The target was a WYL domain-containing protein from Domibacillus enclensis, and the sequence used may represent just one domain of it.

Target sequence: MDFLLKASLEQQMPIEIMYLSERNVISRRTISVIRMDHQYIHAYCFTRKQKRTFKRGNILSAAKIKQRKGAQYA

The site lay mostly on beta strands, where exposed nonpolar side chains sat beside a group of arginines. The binder was a 121-residue nanobody (VHH).

Starting design: EVQLVESGGGLVQPGGSLRLSCAASGSTISDNAMAWYRQAPGKGRELVAGIISEDFIYYADSVKGRFTISRDNAKNTLYLQMNSLRPEDTAVYYCAFFDEDYEYDDVDQYWGQGTLVTVSS

Modelled complex:
């Protein structure tokens, strides 16, 4: 997972994450990482069309964007 | 309205196996996040495994290598194959379906009634 986050940061590459909210709910988010540290990922969230801060420990998984229903980012 | 019905729980010896099923109605499940959670007595509900697609799956560390989440889109059913069961896996297991609403900052949550798994020697 860390390599995808770093690749997103370095290459301006959209990725998908499975994120666990503080209410214990999972969701799919499409993001492009703007900056990151040990605790937080600051990203543009395409799903919500705004910048968002994600707790690094709550990112359950990440994947490259796949060719499903034409959903390369955009 | 999405409805979820779990089945397959029961009493099993340590080292045994169970397969949980979660039949969904009211929506197709193929593009939505789904998960299995569990709640042991005196503890909070914890995420066991999550799936968005066959290539996008999460397992809690406590179950990796022993549990397998899968989804049969034709039967609109989520599964949890539980192998090498341990007493600490004893819990009520819940199926969850999450429907994201892009127009609101909200995720609609749908939960099953739960199915009890007891692992006891």
């Amino acid at each position: 997972m860390d390599f995808l986050l770093k690749a997103s940061l370095e290459q301006q590459m959209p990725i998908e994450i499975m994120y666990l909210s503080e209410r214990n709910v999972i969701s799919r988010r499409t993001i492009s990482v703007i900056r990151m540290d040990h605790q937080y990922i600051h990203a543009y969230c395409f799903t919500r069309k705004q910048k968002r801060t994600f707790k690094r420990g709550n990112i359950l998984s990440a994947a490259k964007i796949k060719q499903r229903k034409g959903a390369q980012y955009a | 309205e999405v409805q979820l019905v779990e089945s397959g729980g029961g009493l099993v010896q340590p080292g045994g196996s169970l397969r949980l099923s979660c039949a969904a109605s009211g929506s197709t499940i193929s593009d939505n996040a789904m998960a299995w959670y569990r709640q042991a007595p005196g503890k909070g509900r914890e995420l066991v495994a999550g799936i968005i697609s066959e290539d996008f799956i999460y397992y809690a560390d406590s179950v990796k290598g022993r549990f397998t989440i899968s989804r049969d889109n034709a039967k609109n059913t989520l599964y949890l194959q539980m192998n090498s069961l341990r007493p600490e896996d004893t819990a009520v297991y819940y199926c969850a379906f999450f429907d994201e609403d892009y127009e609101y900052d909200d995720v609609d949550q749908y939960w099953g009634q739960g199915t009890l798994v007891t692992v006891s020697s």

All structures and binding outcomes described here were computed, and none was measured. Residues are numbered sequentially along each chain, without an antibody numbering scheme.

In the starting model, the binder's CDR2 loop covered the target's Glu16 to Met18 and Leu60 to Ala63. CDR1 met the target's Ile26 and Arg28, CDR3 reached from Val25 to Arg48 and Arg52, and the framework touched Asn24 and Ile26. Each trial mutated the best design so far, called the template.

## Trial 1: E100D

In the E100D variant, predicted recognition of the target was intact. Glu100 in CDR3 had rested against the target's Ser27 and Arg28 and hydrogen-bonded to the Arg28 backbone. Aspartate, with the same charge but one carbon less, only grazed them and Arg48, suggesting that glutamate's reach was dispensable. The template was unchanged.

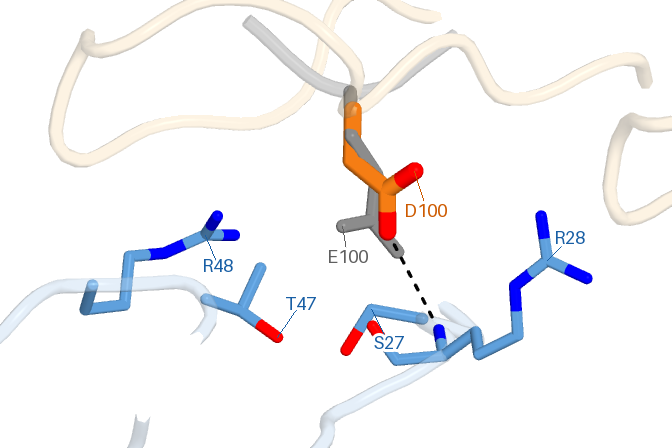
E100D near the target's Ser27, Arg28 and Arg48, with the old side chain in gray, the new one in orange and target residues in blue. The close-ups each come from a single predicted structure, whose polar contacts are dashed; the description keeps to bonds found in a majority of the models.

## Trial 2: I52L

Once I52L was made, the binder was predicted to grip about as tightly as the template. Like isoleucine, leucine at this CDR2 position lay against the target's Met18 and Arg28, and its backbone added a hydrogen bond to Arg28. Either nonpolar isomer seemed to fit, and Ile52 stayed.

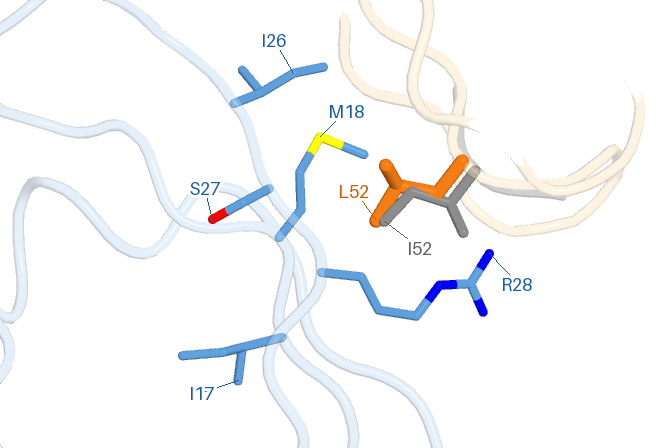
I52L beside the target's Met18, Ile26 and Arg28.

## Trial 3: I51L

Benchmarked against the template, I51L ranked about equally for predicted binding. Ile51 in CDR2 had only brushed the target's Met18, and leucine made no lasting contact. The hydrogen bond from the binder's Glu100 to the target's Arg28 backbone disappeared, again at no evident cost. The mutation was not kept.

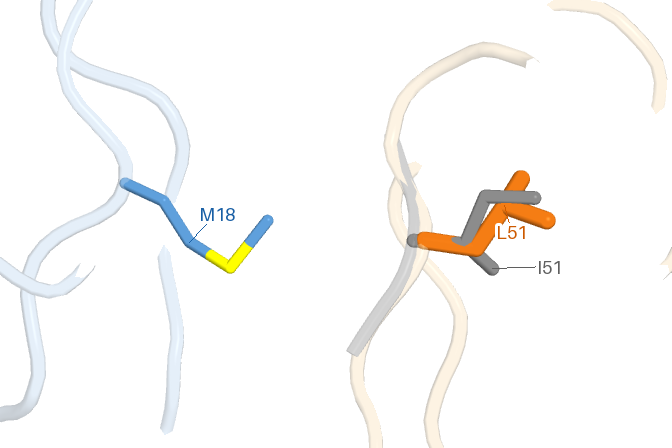
I51L with the target's Met18.

## Trial 4: D55T and Y58V

D55T and Y58V, applied together, yielded a looser predicted binder. In CDR2, Asp55 had formed a salt bridge with the target's Lys66, while Tyr58 lay across Met18 and Leu60. The variant could not be placed reliably, so its contacts were unknown. Losing the charge or trading a broad ring for a short valine could each have hurt, and both mutations were dropped.

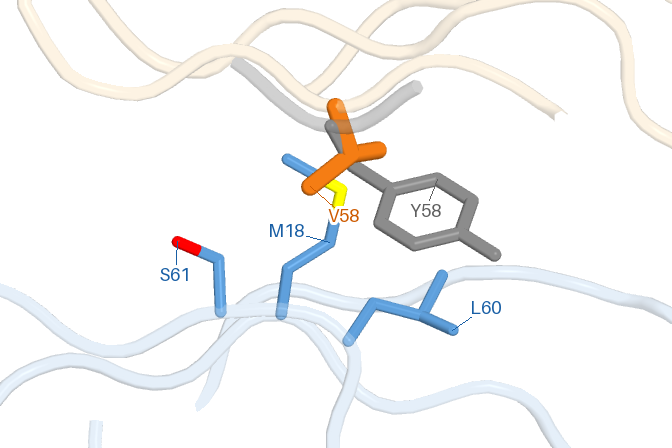
Y58V near the target's Met18, Leu60 and Ser61.

## Trial 5: F56K

Predicted binding by the F56K variant trailed that of the template. Phe56 in CDR2 had covered a patch formed by the target's Glu16, Ile17, Met18, Ser61, Ala62 and Ala63. With lysine, no dependable binding arrangement emerged. A charged tip may have been poorly suited to this largely uncharged surface, despite the nearby Glu16. The template stood.

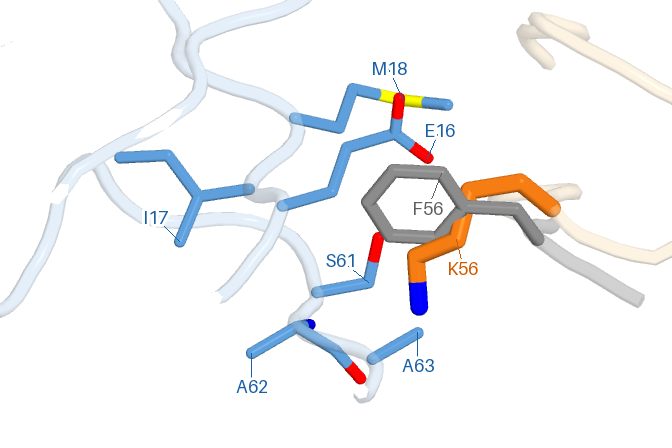
F56K at the target's Glu16 to Met18 and Ser61 to Ala63.

## Trial 6: F56Y and I57K

In the variant with F56Y and I57K, predicted recognition was poorer. Tyrosine added a hydroxyl to the ring covering that same patch, and lysine replaced a CDR2 isoleucine that had lightly touched the target's Met18 and Ser61. The modelled complex was too uncertain to show new contacts, and neither mutation could be blamed individually. Both were discarded.

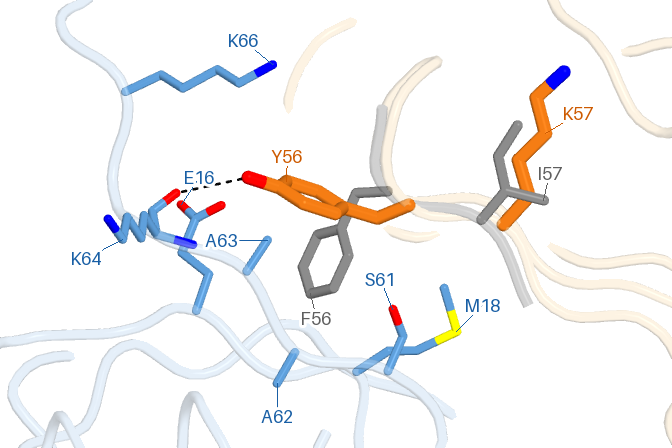
F56Y and I57K near the target's Glu16, Met18, Ser61 and Ala63.

## Trial 7: Y102W

With Y102W in place, the binder was expected to hold the target about as tightly as before. Tyr102 in CDR3 had leaned on Thr47 in a target loop, whereas tryptophan only skimmed Thr47 and Arg48. The larger ring apparently found no extra surface to bury, and tyrosine was retained.

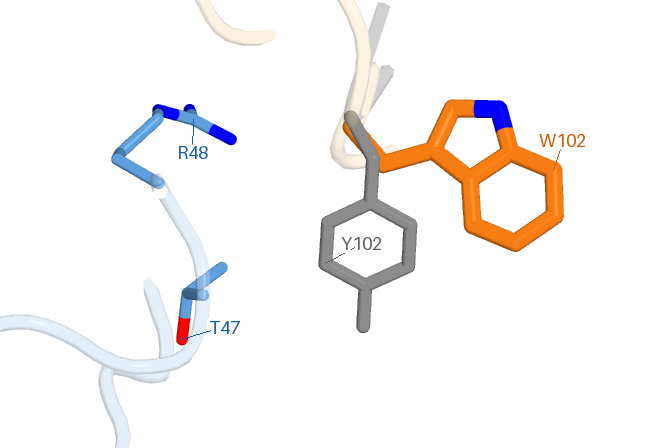
Y102W beside the target's Thr47 and Arg48.

## Trial 8: S53G and Y102W

Compared with the template, the S53G and Y102W variant ranked about level for predicted binding. Neither serine nor glycine at CDR2 position 53 made a persistent contact. Trp102 gave up tyrosine's packing against the target's Thr47 and just reached Arg48, while the binder's Ile52 gained contact with the target's Ser27. Neither mutation was carried forward.

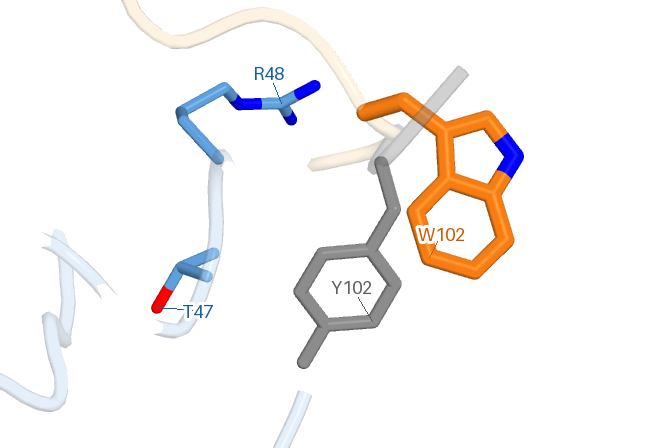
Y102W with the target's Thr47 and Arg48.

## Trial 9: S53Q and D106L

S53Q and D106L together yielded a binder predicted to be equivalent to the template. The longer Gln53 brushed the target's Arg28 and Lys66, where serine had made no stable contact. In CDR3, Leu106 lost aspartate's faint contacts with the target's Arg23 and Arg48. Both positions appeared peripheral, and the template stayed as it was.

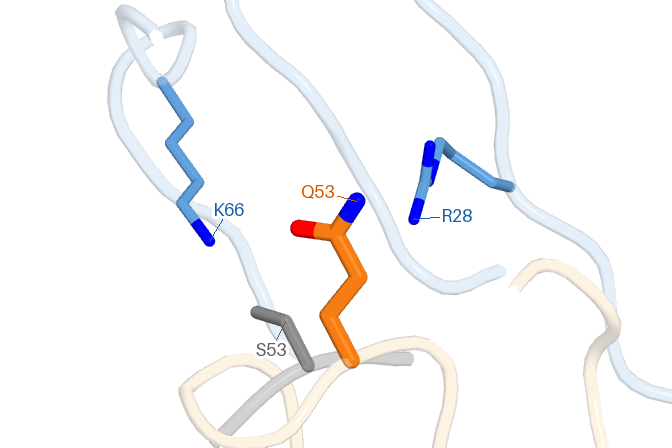
S53Q near the target's Arg28 and Lys66.

## Trial 10: A33P and V107I

Predicted binding by the A33P and V107I variant surpassed that of the template. Ala33 in CDR1 had sat against the target's Ile26, and proline kept that contact while extending to Ser27. In CDR3, Ile107 packed against the target's Val25, as valine had.

Proline restricts the backbone and may have steadied CDR1, while isoleucine's extra carbon may have improved a nonpolar fit. Because the mutations arrived together, neither could be given the credit alone. The pair became part of the new template.

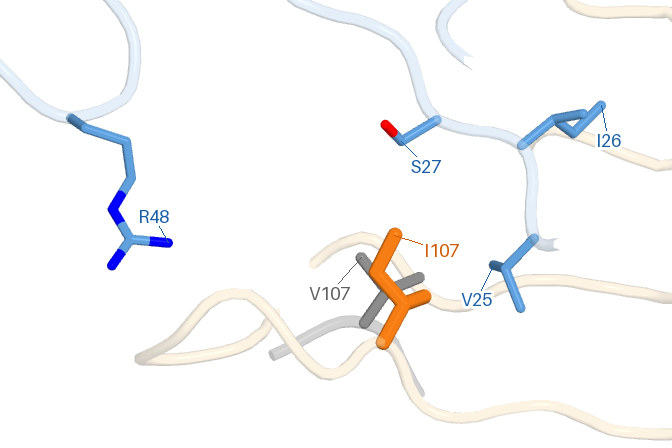
V107I beside the target's Val25, Ile26, Ser27 and Arg48.

## Trial 11: F56Y and Y104R

In the F56Y and Y104R variant, modelled recognition was poorer than in the new template. Tyr56 hydrogen-bonded to the target's Glu16 and packed against Glu16 and Ala63, but lost phenylalanine's contacts with Ile17, Met18, Ser61 and Ala62. In CDR3, the Tyr104 backbone had hydrogen-bonded to the target's Arg48, whereas Arg104 made no consistent contact.

The binder's Glu100 gained a salt bridge with the target's Arg29, evidently not enough to compensate. The hydroxyl may have shifted the ring at position 56, or the new arginine may have been repelled by the target's own. Neither mutation was kept.

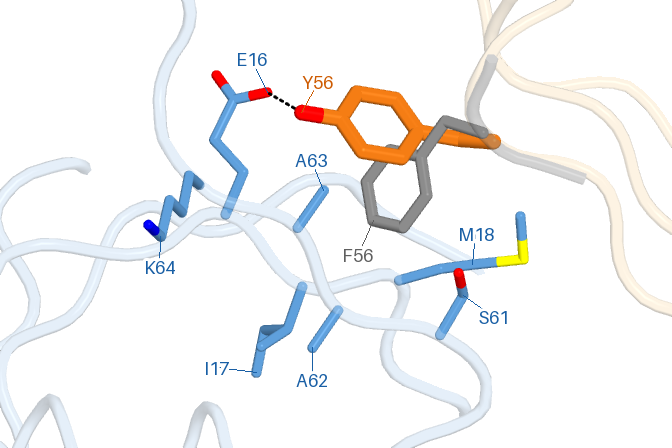
F56Y among the target's Glu16 to Met18 and Ser61 to Lys64.

## Trial 12: P33R

Once P33R was made, the binder was predicted to grip far more loosely than the template. Pro33 had nestled against the target's Ile26 and Ser27, and the arginine variant had no trustworthy placement. Since alanine and proline had both fitted, a long, charged side chain probably lacked room, and the target's nearby Arg28 may have repelled it. Proline stayed.

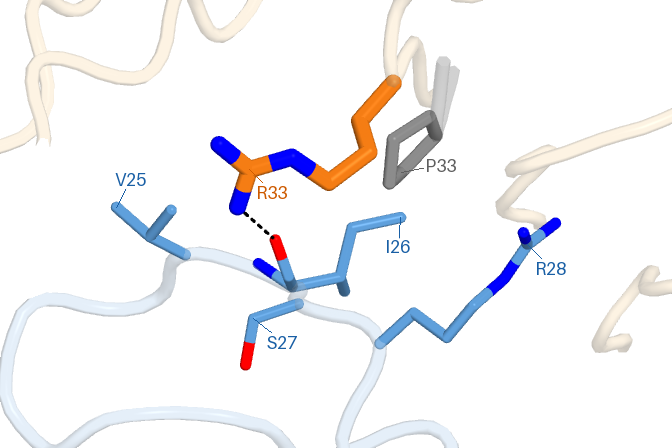
P33R beside the target's Val25 to Arg28.

## Trial 13: F56S

Benchmarked against the template, F56S ranked higher for predicted binding. Serine exchanged phenylalanine's broad packing for a hydrogen bond to the target's Ser61. Elsewhere, the binder's Ile52 gained contact with the target's Glu16, its Glu100 formed a salt bridge with Arg29, and its Gln109 lost contact with Val25.

Touching many residues had evidently not made phenylalanine ideal. Perhaps the rigid ring was somewhat bulky for the patch, and a smaller, uncharged side chain let the loops settle better. F56S joined A33P and V107I in the template.

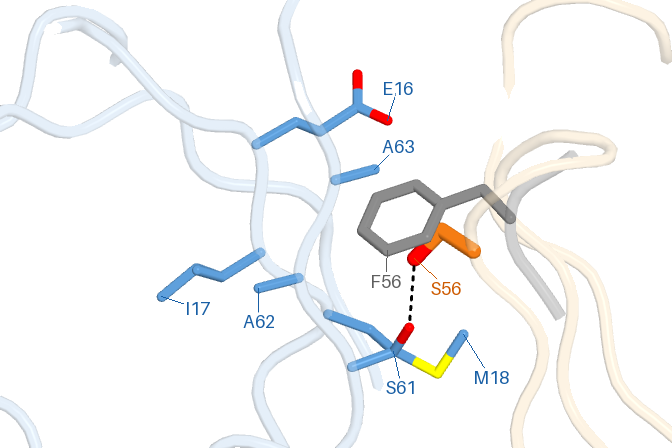
F56S at the target's Glu16 to Met18 and Ser61 to Ala63.

## Trial 14: D105H

D105H yielded a binder computed to be on a par with the template. Asp105 in CDR3 had formed salt bridges with the target's Arg29, Arg48 and Arg52. Histidine instead hydrogen-bonded to Arg48 and lay against it, while the binder's Ile52 lost contact with the target's Glu16. Salt bridges can add little net stability when water competes for the charges, which might explain the even trade. Asp105 remained.

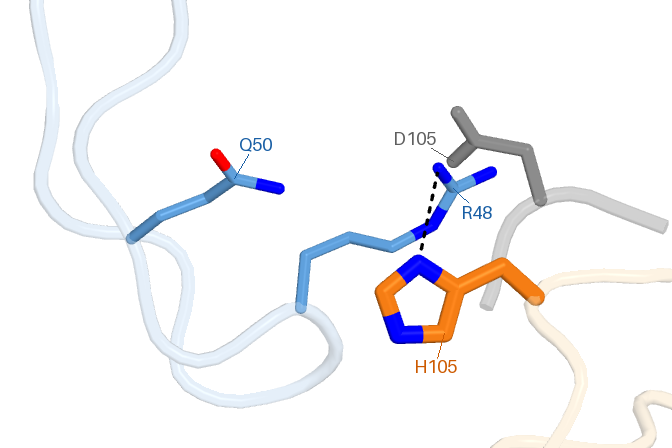
D105H near the target's Arg48 and Gln50, with the old binder laid onto the new pose.

## Trial 15: D31S

Predicted binding by the D31S variant resembled that of the template. Asp31 in CDR1 had hydrogen-bonded to the target's Arg28 through its own backbone, and serine did the same. That bond needed no particular side chain, which probably explained the tolerance. The template kept Asp31.

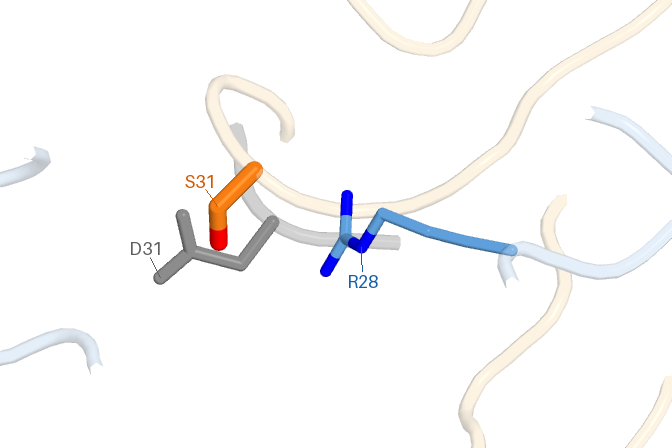
D31S beside the target's Arg28.

## Trial 16: S56L

In the S56L variant, predicted recognition of the target was better. Leucine gave up serine's hydrogen bond and packed against the target's Glu16, Ile17, Ser61, Ala62 and Ala63. Ser61 found a new hydrogen-bond partner in the backbone of the binder's Ile57, although the binder's Ile52 lost contact with Glu16.

Leucine thus covered most of phenylalanine's old patch while Ser61 stayed hydrogen-bonded. It plausibly offered nonpolar packing without an aromatic ring's bulk or lysine's charge. This variant became the template.

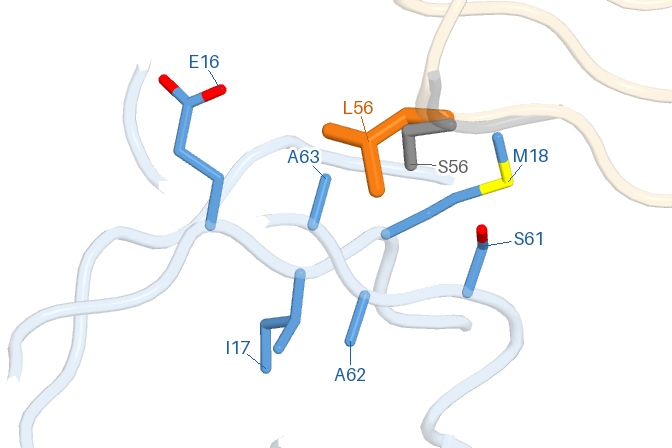
S56L at the target's Glu16 to Met18 and Ser61 to Ala63.

## Trial 17: D101E and Y102L

With D101E and Y102L made, the binder was predicted to grip about as tightly as the template. Neither acidic residue at CDR3 position 101 engaged the target consistently. Leu102 only glanced off the target's Thr47 and Arg48, where tyrosine had rested on Thr47, again suggesting that this packing mattered little. Neither mutation was adopted.

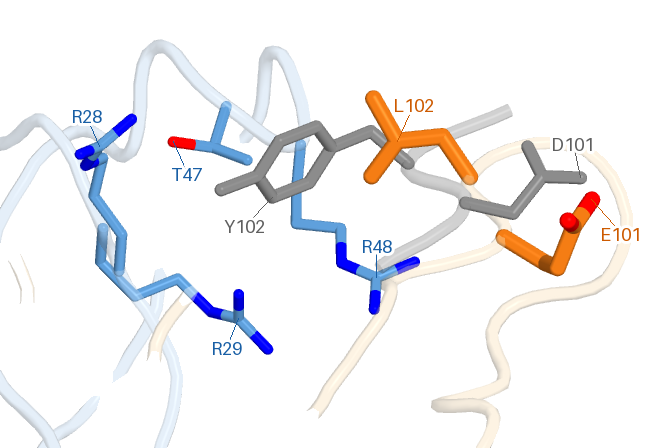
D101E and Y102L near the target's Arg28, Arg29, Thr47 and Arg48.

## The final design

The best design came from trial 16 and differed from the start by A33P, F56L and V107I. It ranked far above the starting nanobody for predicted binding, and its interface was modelled with moderate confidence.

Final design: EVQLVESGGGLVQPGGSLRLSCAASGSTISDNPMAWYRQAPGKGRELVAGIISEDLIYYADSVKGRFTISRDNAKNTLYLQMNSLRPEDTAVYYCAFFDEDYEYDDIDQYWGQGTLVTVSS

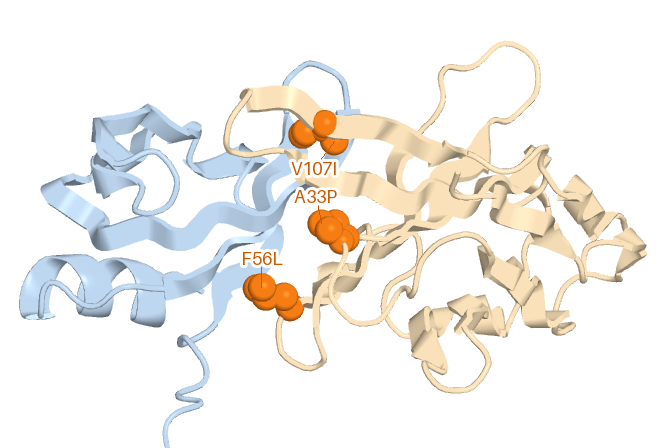
The final complex, with the target in pale blue, the binder in pale orange and side chains that differ from the start as orange spheres.

## What this target wants from a binder

The predictions favored well-fitted nonpolar side chains against the target's strands. The clearest case was binder position 56, facing the target's Glu16, Ile17 and Ser61 to Ala63, where leucine outranked serine and serine outranked phenylalanine. Along the target's Val25 to Ser27, they favored a compact Pro33 and an aliphatic Ile107, introduced as a pair.

The binder's Ile52 and Tyr58 covered the target's Met18, its Leu47 and Phe98 met Ile26, and its Tyr37 and Arg45 backbone hydrogen-bonded to Asn24. Of these, only position 52 was varied alone, and it accepted leucine. The binder's acidic Glu100 and Asp105 complemented the target's arginines, but tolerated the replacements tried, as did positions 31, 51, 53, 101, 102 and 106.

The predictions argued against lysine at binder position 56 and especially arginine at 33. They also disfavored D55T with Y58V, and Tyr56 with either Lys57 or Arg104. Every one of those variants added positive charge or removed negative charge, so although charge was never isolated as the cause, making the binder more positive deserves caution at this arginine-rich site.